Tuning a nanobody against an AraC effector-binding domain

A phenylalanine projects from a helix of our target, an AraC effector-binding domain-containing protein from Paenibacillus. Around it lie other aromatic side chains and many acidic ones. Every structure and binding effect here is computed, so however plausible, it remains unmeasured.

Target sequence: MVKLRDLPELQVIGWTNVNASGEPYPNLWEFVFGELDIDAKFDSIPSKVQDSGCYLGLFQNRTSVPRLWEQAAWDHEFFLAVEVKQLDFIPEGLVQKTFPASAYAIFTANGVPHSAFQNTWNHIHNEWLPHSEYMFNPDGVFFIQYTENSGPDDERFEAHLCVPIKKK

Starting nanobody: QVQLVESGGGLVQAGGSLRLSCAASGIVSSIHRMAWYRQDPGKQRALVARINVFGKTDYDDSVKGRFTISRDNAKNTVHLQMNSLKPEDTAVYYCNARKFFSRKEYWGQGTQVTVSS

Modelled complex:
């Protein structure tokens, strides 16, 4: 069920959920839907890593697996992005970030969107991580690999939750 | 898994009007953006107009004031009202859609618009 992978340094270009004044967007859907040209900006990036055509959602500045209900963490930490081979072009309004190499535990959330996330999060936090030989690696970044079935009402929801880990 | 079907194309005289329609079917719950593109013979497809779920729109400069994109979110349909048509608007018009969290594009098969002098 879980896949263990060593990932190299992660280089991303993306859009943060914090507006130009430093205040959070009011909700994730306005972040994703509000900018008419955001897709065109991402399309213009020439150096994308072997590309599924889907975004990453990264949760910065975490010392543990995030909980979706922690509003303040969402408001300051979420970063919608694509992975790139090199950081040679950054469209206006987007920013670059890098994250150190880390081992990851990768979990697939399946089913109805809210339950799929909730059940997978609870499993990671309450069962898998505590009973494993691993702990959350704060030097890495927790992120979601979205799929074309990661929409809010997709009844065959699928997304991959990527937890940075290190040995206890 | 998203299928787009265009209709409303045809032959019209310069100065006339046409209304293009596009219906989305299949697994459409996650569509966030719909658009119209057109392709002149020998050229790549070019954006004509786009609209998101909030009704925000954008148009190519050559069609501003003449074309209007509209969307019915409940029916997952998009329309392009084309007024004051010119011979240079002659092209195959394609419906386009994108789903949330994905940059994958879904395309219709296109509908021919021909504007005669």
């Amino acid at each position: 069920m879980v896949k263990l992978r060593d990932l190299p340094e992660l280089q991303v270009i993306g859009w943060t959920n914090v507006n130009a004044s430093g205040e959070p967007y009011p909700n994730l859907w306005e972040f994703v839907f509000g900018e008419l040209d955001i897709d065109a900006k991402f399309d213009s990036i020439p150096s994308k890593v072997q590309d599924s055509g889907c975004y990453l959602g990264l949760f910065q500045n975490r010392t543990s697996v995030p909980r979706l209900w922690e509003q303040a963490a969402w408001d300051h930490e979420f970063f919608l992005a694509v992975e790139v081979k090199q950081l040679d072009f950054i469209p206006e309004g987007l920013v670059q970030k890098t994250f150190p190499a880390s081992a990851y535990a990768i979990f697939t959330a399946n089913g109805v969107p809210h339950s799929a996330f909730q059940n997978t999060w609870n499993h990671i936090h309450n069962e898998w991580l505590p009973h494993s030989e691993y702990m959350f690696n704060p030097d890495g970044v927790f992120f979601i690999q979205y799929t074309e079935n990661s929409g809010p009402d997709d009844e065959r929801f699928e997304a991959h939750l990527c937890v940075p880990i290190k040995k206890k | 898994q998203v299928q787009l079907v265009e209709s409303g194309g045809g032959l019209v005289q310069a100065g006339g009007s046409l209304r293009l329609s596009c219906a989305a079917s299949g697994i459409v719950s996650s569509i966030h953006r719909m658009a119209w593109y057109r392709q002149d013979p020998g050229k790549q497809r070019a954006l004509v107009a786009r609209i998101n779920v909030f009704g925000k729109t954008d148009y190519d400069d050559s069609v501003k004031g003449r074309f209007t994109i509209s969307r019915d979110n409940a029916k997952n349909t998009v329309h392009l009202q084309m007024n004051s048509l010119k011979p240079e608007d002659t092209a195959v018009y394609y419906c386009n859609a994108r789903k949330f969290f994905s940059r994958k594009e879904y395309w219709g098969q296109g509908t021919q618009v021909t504007v005669s002098s």

Numbering runs sequentially along each chain, without an antibody scheme. That phenylalanine is target F33, and all three binder loops, CDR1, CDR2 and CDR3, initially touch it. Swaps always refer to the binder. Each variant is built on and compared with the reference, the best design so far.

Is R98G/F100V, in CDR3, affinity-enhancing, affinity-reducing or neutral? Result: predicted to be neutral, so the reference stays. Glycine gives up the salt bridge to target D43, and valine keeps target F33 but no longer reaches G151 and P152. Binder R33 gains a salt bridge to target D39, which may compensate.

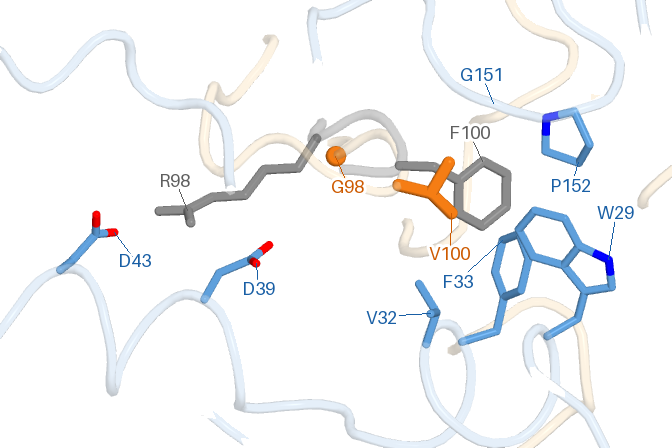
R98G/F100V near target F33, D39 and D43, with old side chains gray, new ones orange and target residues blue. Here and below, any dashes link polar atoms that lie close in one sampled model; the description keeps to bonds found in a majority of the models.

Should S30N/R103F/E105D be considered a downgrade? Result: no, a predicted upgrade, and the new reference. In CDR1, N30 keeps the hydrogen bond to target D154 and adds one to the E148 backbone. In CDR3, F103 trades salt bridges with target D43 and D51 for contact with Q50, C54 and V82, and removes a positive charge beside K48. The shorter D105 no longer crowds target D43 with a like charge. Any of these could help.

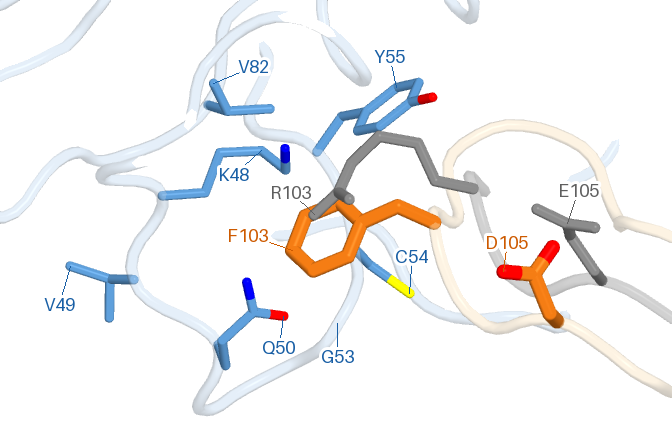
R103F/E105D, shown with target K48, Q50, C54, Y55 and V82.

Would F100L/F101I/S102G disrupt binding? Result: yes, predicted binding is severely disrupted, and we keep the reference. There, binder F101 nestles among target W29, F33, Y55, L80 and Y146, while S102 hydrogen-bonds to the G53 backbone. The variant cannot be placed reliably, so we can only suspect that a smaller side chain and a looser loop fit this pocket poorly.

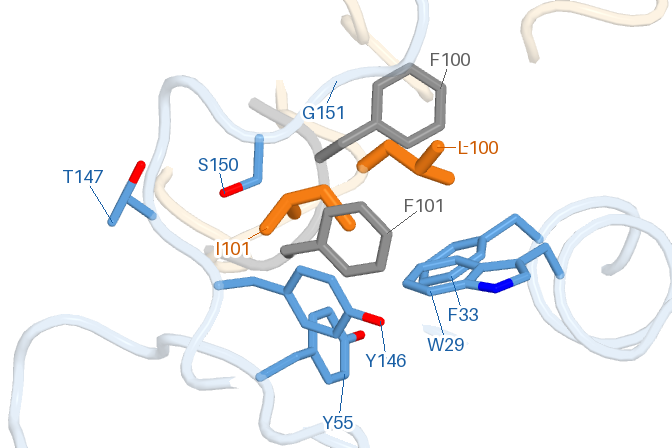
F100L/F101I beside target W29, F33, Y55 and Y146.

Does H32N/F54Y bind less or more avidly than the reference? Result: more avidly, by prediction, so it becomes the reference. In CDR1, N32 retains histidine's hydrogen bond to target D39 but leaves F33. In CDR2, the ring at 54 shifts from target W29 and E30 to lie along E30, F33 and G34. Binder S102 also gains a hydrogen bond to target E148. The credit cannot be divided between the swaps.

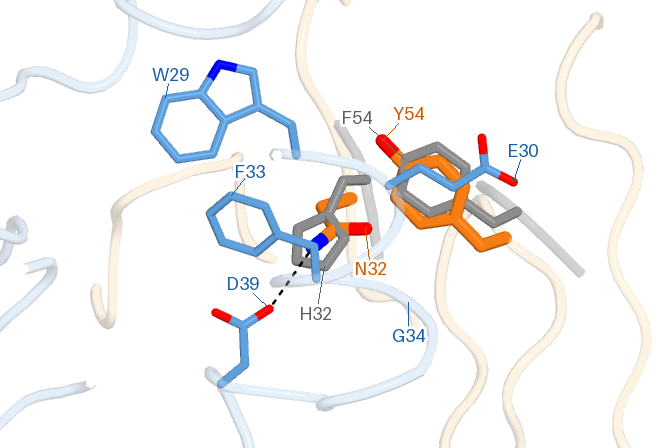
H32N/F54Y with target W29, E30, F33, G34 and D39.

How would you classify the effect of N52D/Y54V on affinity? Result: predicted to be affinity-reducing, so it is dropped. Aspartate lacks the amide with which binder N52 donates a hydrogen bond to the target F33 backbone, and it brings negative charge to an acidic surface. Valine is probably too short to replace the ring. Both CDR2 positions lose their hold on the helix.

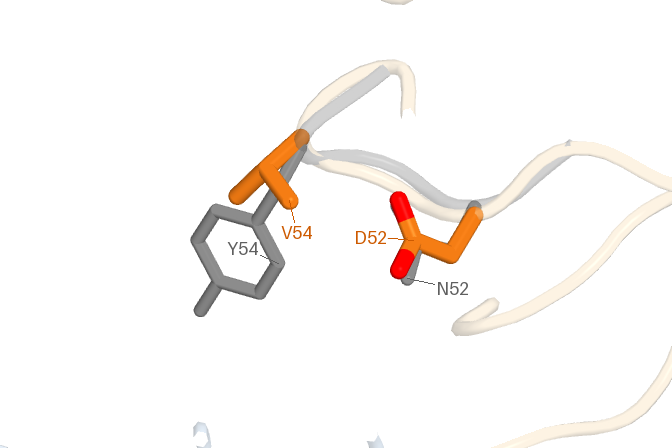
N52D/Y54V, with the old binder laid onto the new pose and no target residue near enough to draw.

Is N32V/F103E a step down from the reference? Result: yes, a predicted downgrade, and we leave it behind. V32 exchanges the hydrogen bond to target D39 for contact with F33. E103 forms a salt bridge with target K48 but loses Q50, C54 and V82. One inference is that a charge pair cannot repay the loss of a well-seated ring.

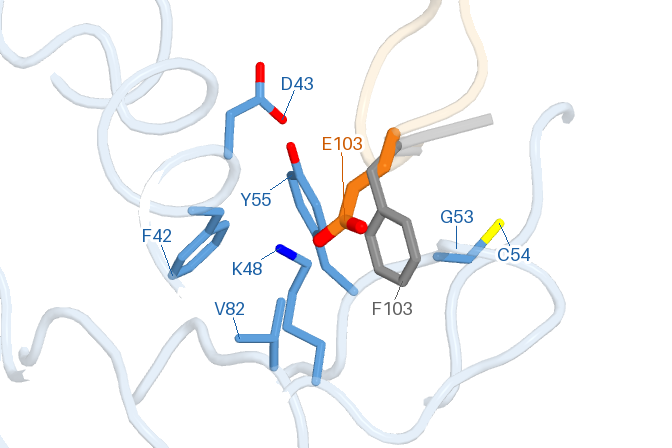
F103E with target K48, G53, C54, Y55 and V82.

Would N32I/R50K/Y54F interfere with binding? Result: no, predicted binding looks undisturbed, and the reference stands. I32 also leaves target D39 for F33, K50 preserves arginine's salt bridge to target D37, and F54 settles back against target W29 and E30. This suggests that a hydrophobic residue at 32 is tolerable, pointing toward F103E as the costlier swap in the previous variant.

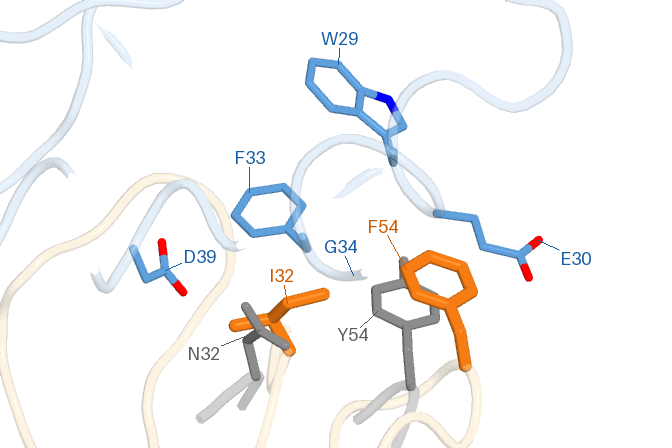
N32I/Y54F near target W29, E30, F33 and D39.

Can you tell whether N30V/S102F binds less or more avidly? Result: far less avidly in the model, so neither swap is kept. V30 loses the hydrogen bond to target D154, though its backbone finds D153. F102 rests against target G53, C54 and E148 but cannot make serine's side-chain hydrogen bonds. Greasy contact seems a poor substitute for polar bonding here.

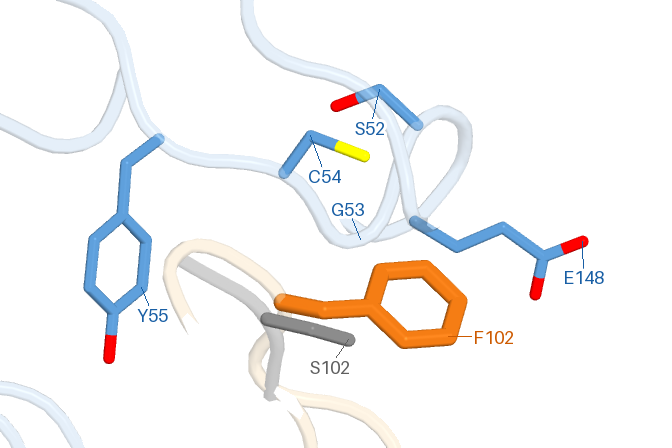
S102F beside target G53, C54 and E148.

Does S29R/Y106L enhance affinity, reduce it or leave it alone? Result: the prediction is neutral, and the reference is unchanged. Binder S29 only grazes target D154, whereas arginine forms a salt bridge with it, at the price of approaching the positive R156. L106 loses tyrosine's hydrogen bond to target E148. Gains and losses may cancel, or both may be small.

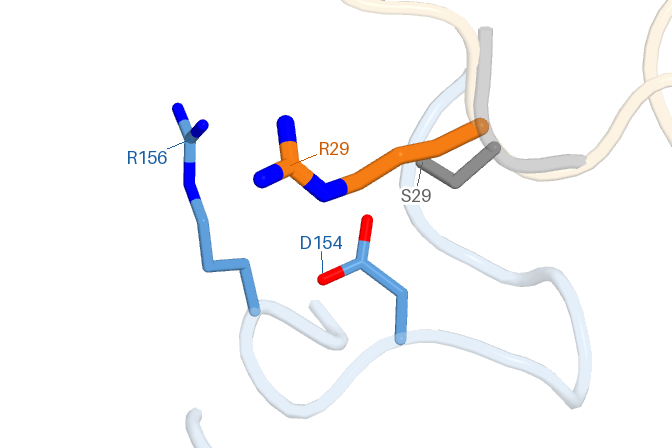
S29R with target D154 and R156.

Should we count R98I/S102G as a downgrade? Result: yes, a large predicted downgrade, which we discard. I98 cannot pair with target D43, and G102 bonds to target G53 through its backbone but loses E148. Next door, binder F101 loses its backbone bond to target Y55, and F103 slips from K48 and Q50. Since an earlier variant tolerates losing R98, the glycine is the likelier cause, although isoleucine may carry its own cost.

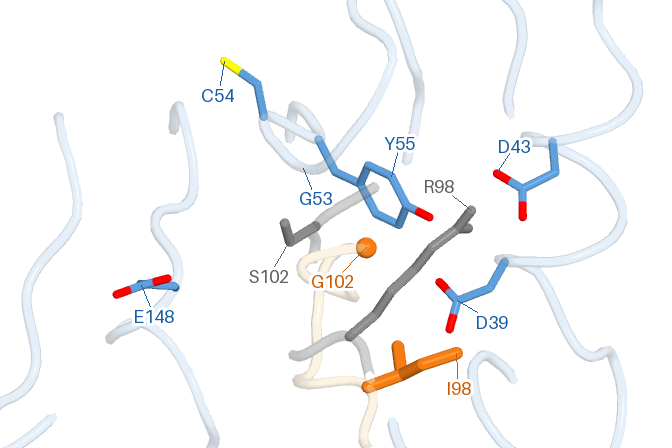
R98I/S102G with target D39, D43, G53, Y55 and E148.

Would F101K/F103L upset binding? Result: yes, the model shows a severe disruption, and the reference holds. K101 still lies against target W29, F33 and Y146, but loses side-chain contact with Y55 and L80 and puts a charge in largely nonpolar surroundings. L103 keeps target Y55 and V82 while losing K48, Q50 and C54. The backbone bonds at both positions survive, suggesting that the rings themselves matter.

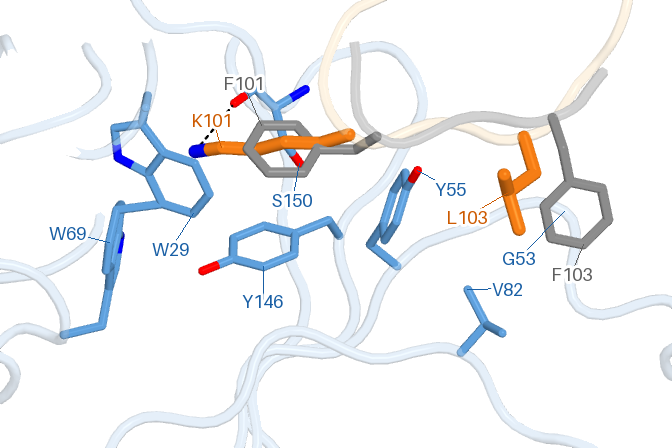
F101K/F103L among target W29, Y55, V82 and Y146.

Is R33H/K99G/F103Y a less or a more avid binder than the reference? Result: less avid, as predicted, so it is set aside. Binder position 33, in CDR1, exchanges a salt bridge to target D43 for a hydrogen bond to D39, and G99 loses touch with target E148. Y103 keeps most of phenylalanine's contacts and bonds to the target V49 backbone. Removing positive charge opposite an acidic site may therefore matter more than adding the hydroxyl.

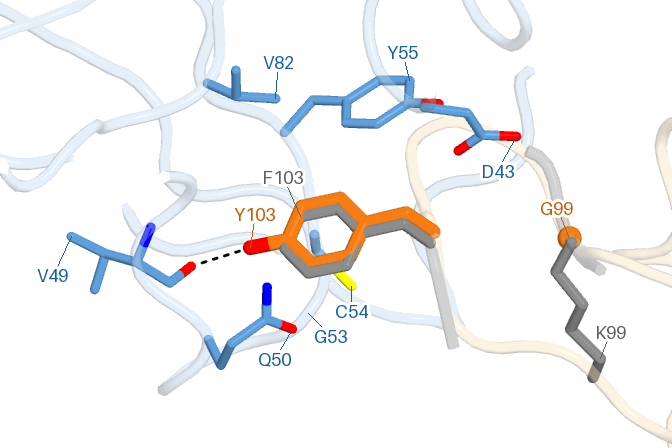
K99G/F103Y, shown with target D43, V49, Q50, Y55 and V82.

Where does V28T/D58N/F100L belong: affinity-enhancing, affinity-reducing or neutral? Result: predicted to be affinity-enhancing, and it becomes the reference. Positions 28 and 58 make no lasting target contact before or after, and L100 keeps only target F33, giving up G151 and P152. These contacts do not explain the gain. Elsewhere, binder R33 takes over target D39 from N32, and N52 adds hydrogen bonds to target G34 and D37. Losing the negative charge at 58 might help.

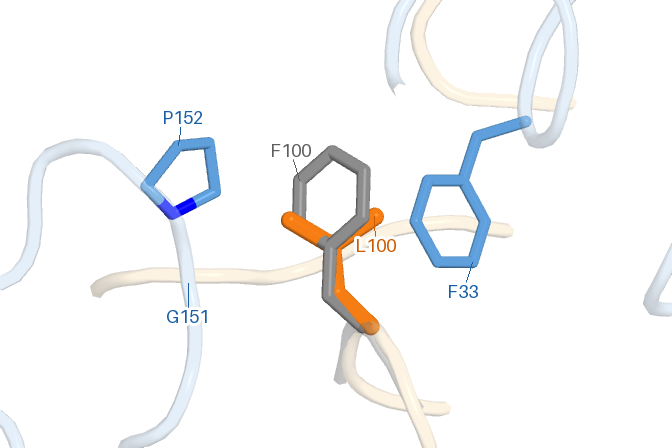
F100L beside target F33, G151 and P152.

Would you call R33Y/N52Y/L100D a downgrade? Result: yes, a steep one by prediction, and it is not carried forward. No trustworthy arrangement of the complex emerges, so the new contacts are unknown. The swaps remove the arginine paired with target D39 and D43, enlarge the asparagine bonded to the helix backbone, and put an acid where leucine meets target F33. Each is a plausible liability.

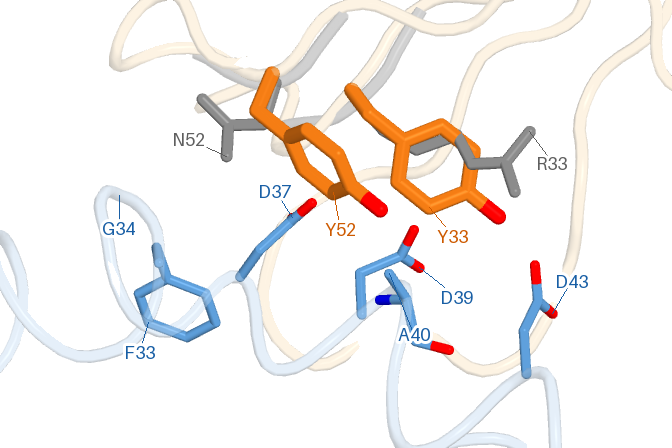
R33Y/N52Y laid onto the earlier design's pose, with target F33, G34, D37, D39 and D43.

Would binding be disrupted by N30L/S102R? Result: yes, heavily in the model, so the reference remains. L30 loses asparagine's hydrogen bonds to target E148 and D154. R102 forms a salt bridge with target E148 but loses the bond to G53. Even a complementary charge does not rescue this pair, perhaps because position 102 needs something small.

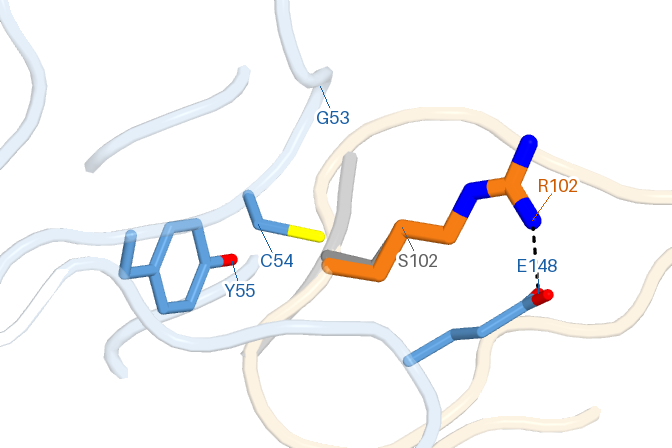
S102R with target G53, C54, Y55 and E148.

Do you expect R33L/L100R/Y106M to bind less or more avidly? Result: less avidly, the prediction says, and we pass it over. L33 still touches target D39 but forfeits the salt bridges to D39 and D43. R100 lies against target F33 and P152 without finding an acidic partner, and M106 lets go of target E148. The lost charge pairs are a reasonable suspect.

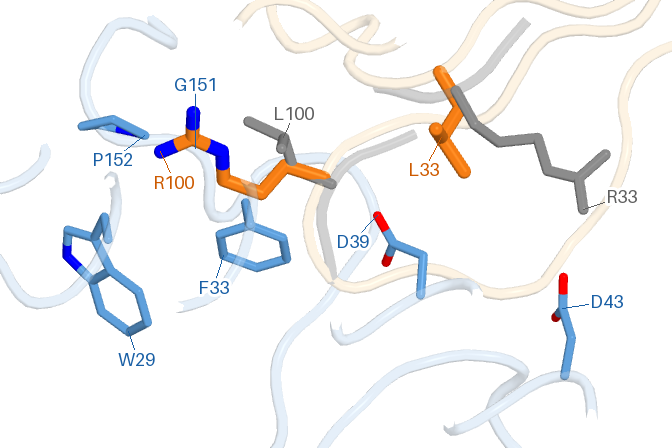
R33L/L100R near target F33, D39, D43 and P152.

Would you class Y54T/F103D/K104Y as affinity-enhancing, affinity-reducing or neutral? Result: predicted to be strongly affinity-reducing, so the reference stays. The model finds no dependable placement for this variant. It removes the rings that meet the target's helix and its Y55/V82 patch, along with the lysine beside target G53 and E148. The outcome fits the earlier losses with smaller side chains at 54 and 103.

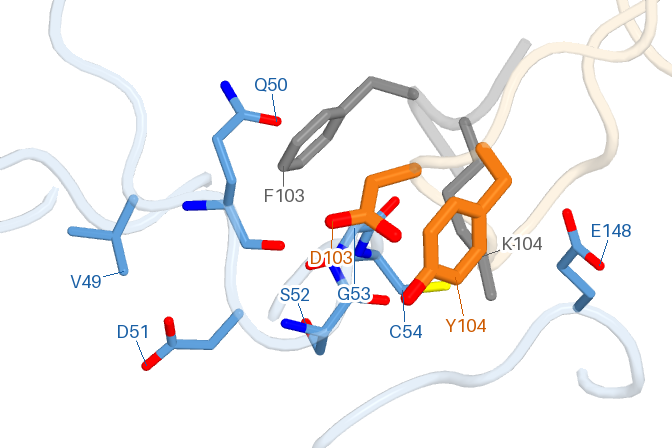
F103D/K104Y laid onto the earlier design's pose, with target Q50, D51, G53, C54 and E148.

The best design overall is thus the reference reached with V28T/D58N/F100L, which also carries S30N/R103F/E105D and H32N/F54Y. It is predicted to bind far better than the starting nanobody, with a confidently modelled interface.

Final nanobody: QVQLVESGGGLVQAGGSLRLSCAASGITSNINRMAWYRQDPGKQRALVARINVYGKTNYDDSVKGRFTISRDNAKNTVHLQMNSLKPEDTAVYYCNARKLFSFKDYWGQGTQVTVSS

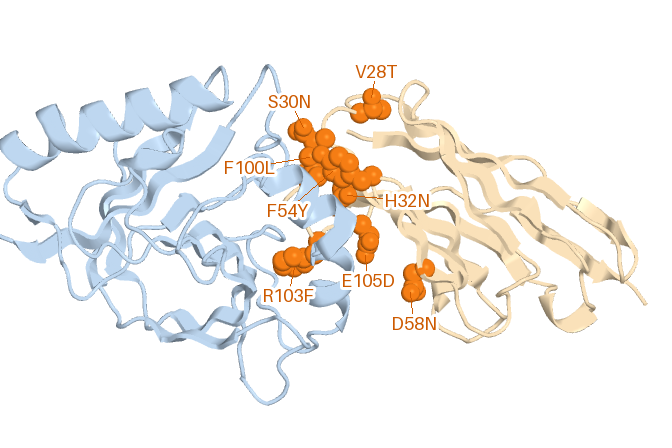
The whole final complex, with the target pale blue, the binder pale orange and side chains that differ from the start as orange spheres.

What does this target want? Swaps always come in groups, so every single-position lesson is an inference. The predictions favor a CDR3 core of two rings around a small polar residue: F101 in the pocket formed by target W29, F33, Y55, L80 and Y146, S102 bonding to target G53 and E148, and F103 against target C54, Y55 and V82. Around this core they favor N30 toward target D154, R33 toward target D39 and D43, and N52 with an aromatic at 54 along the target's F33/G34 helix. Position 100 accepts several hydrophobic side chains, while 29, 32 and 106 appear more forgiving.

The predictions disfavor replacing the rings at 54, 101 or 103 with nonaromatic side chains, putting glycine or a bulky residue at 102, and making 30 hydrophobic. They also argue against removing R33 or bringing new acids into the interface. Even a fresh salt bridge is not expected to make up for lost ring contacts or well-placed hydrogen bonds.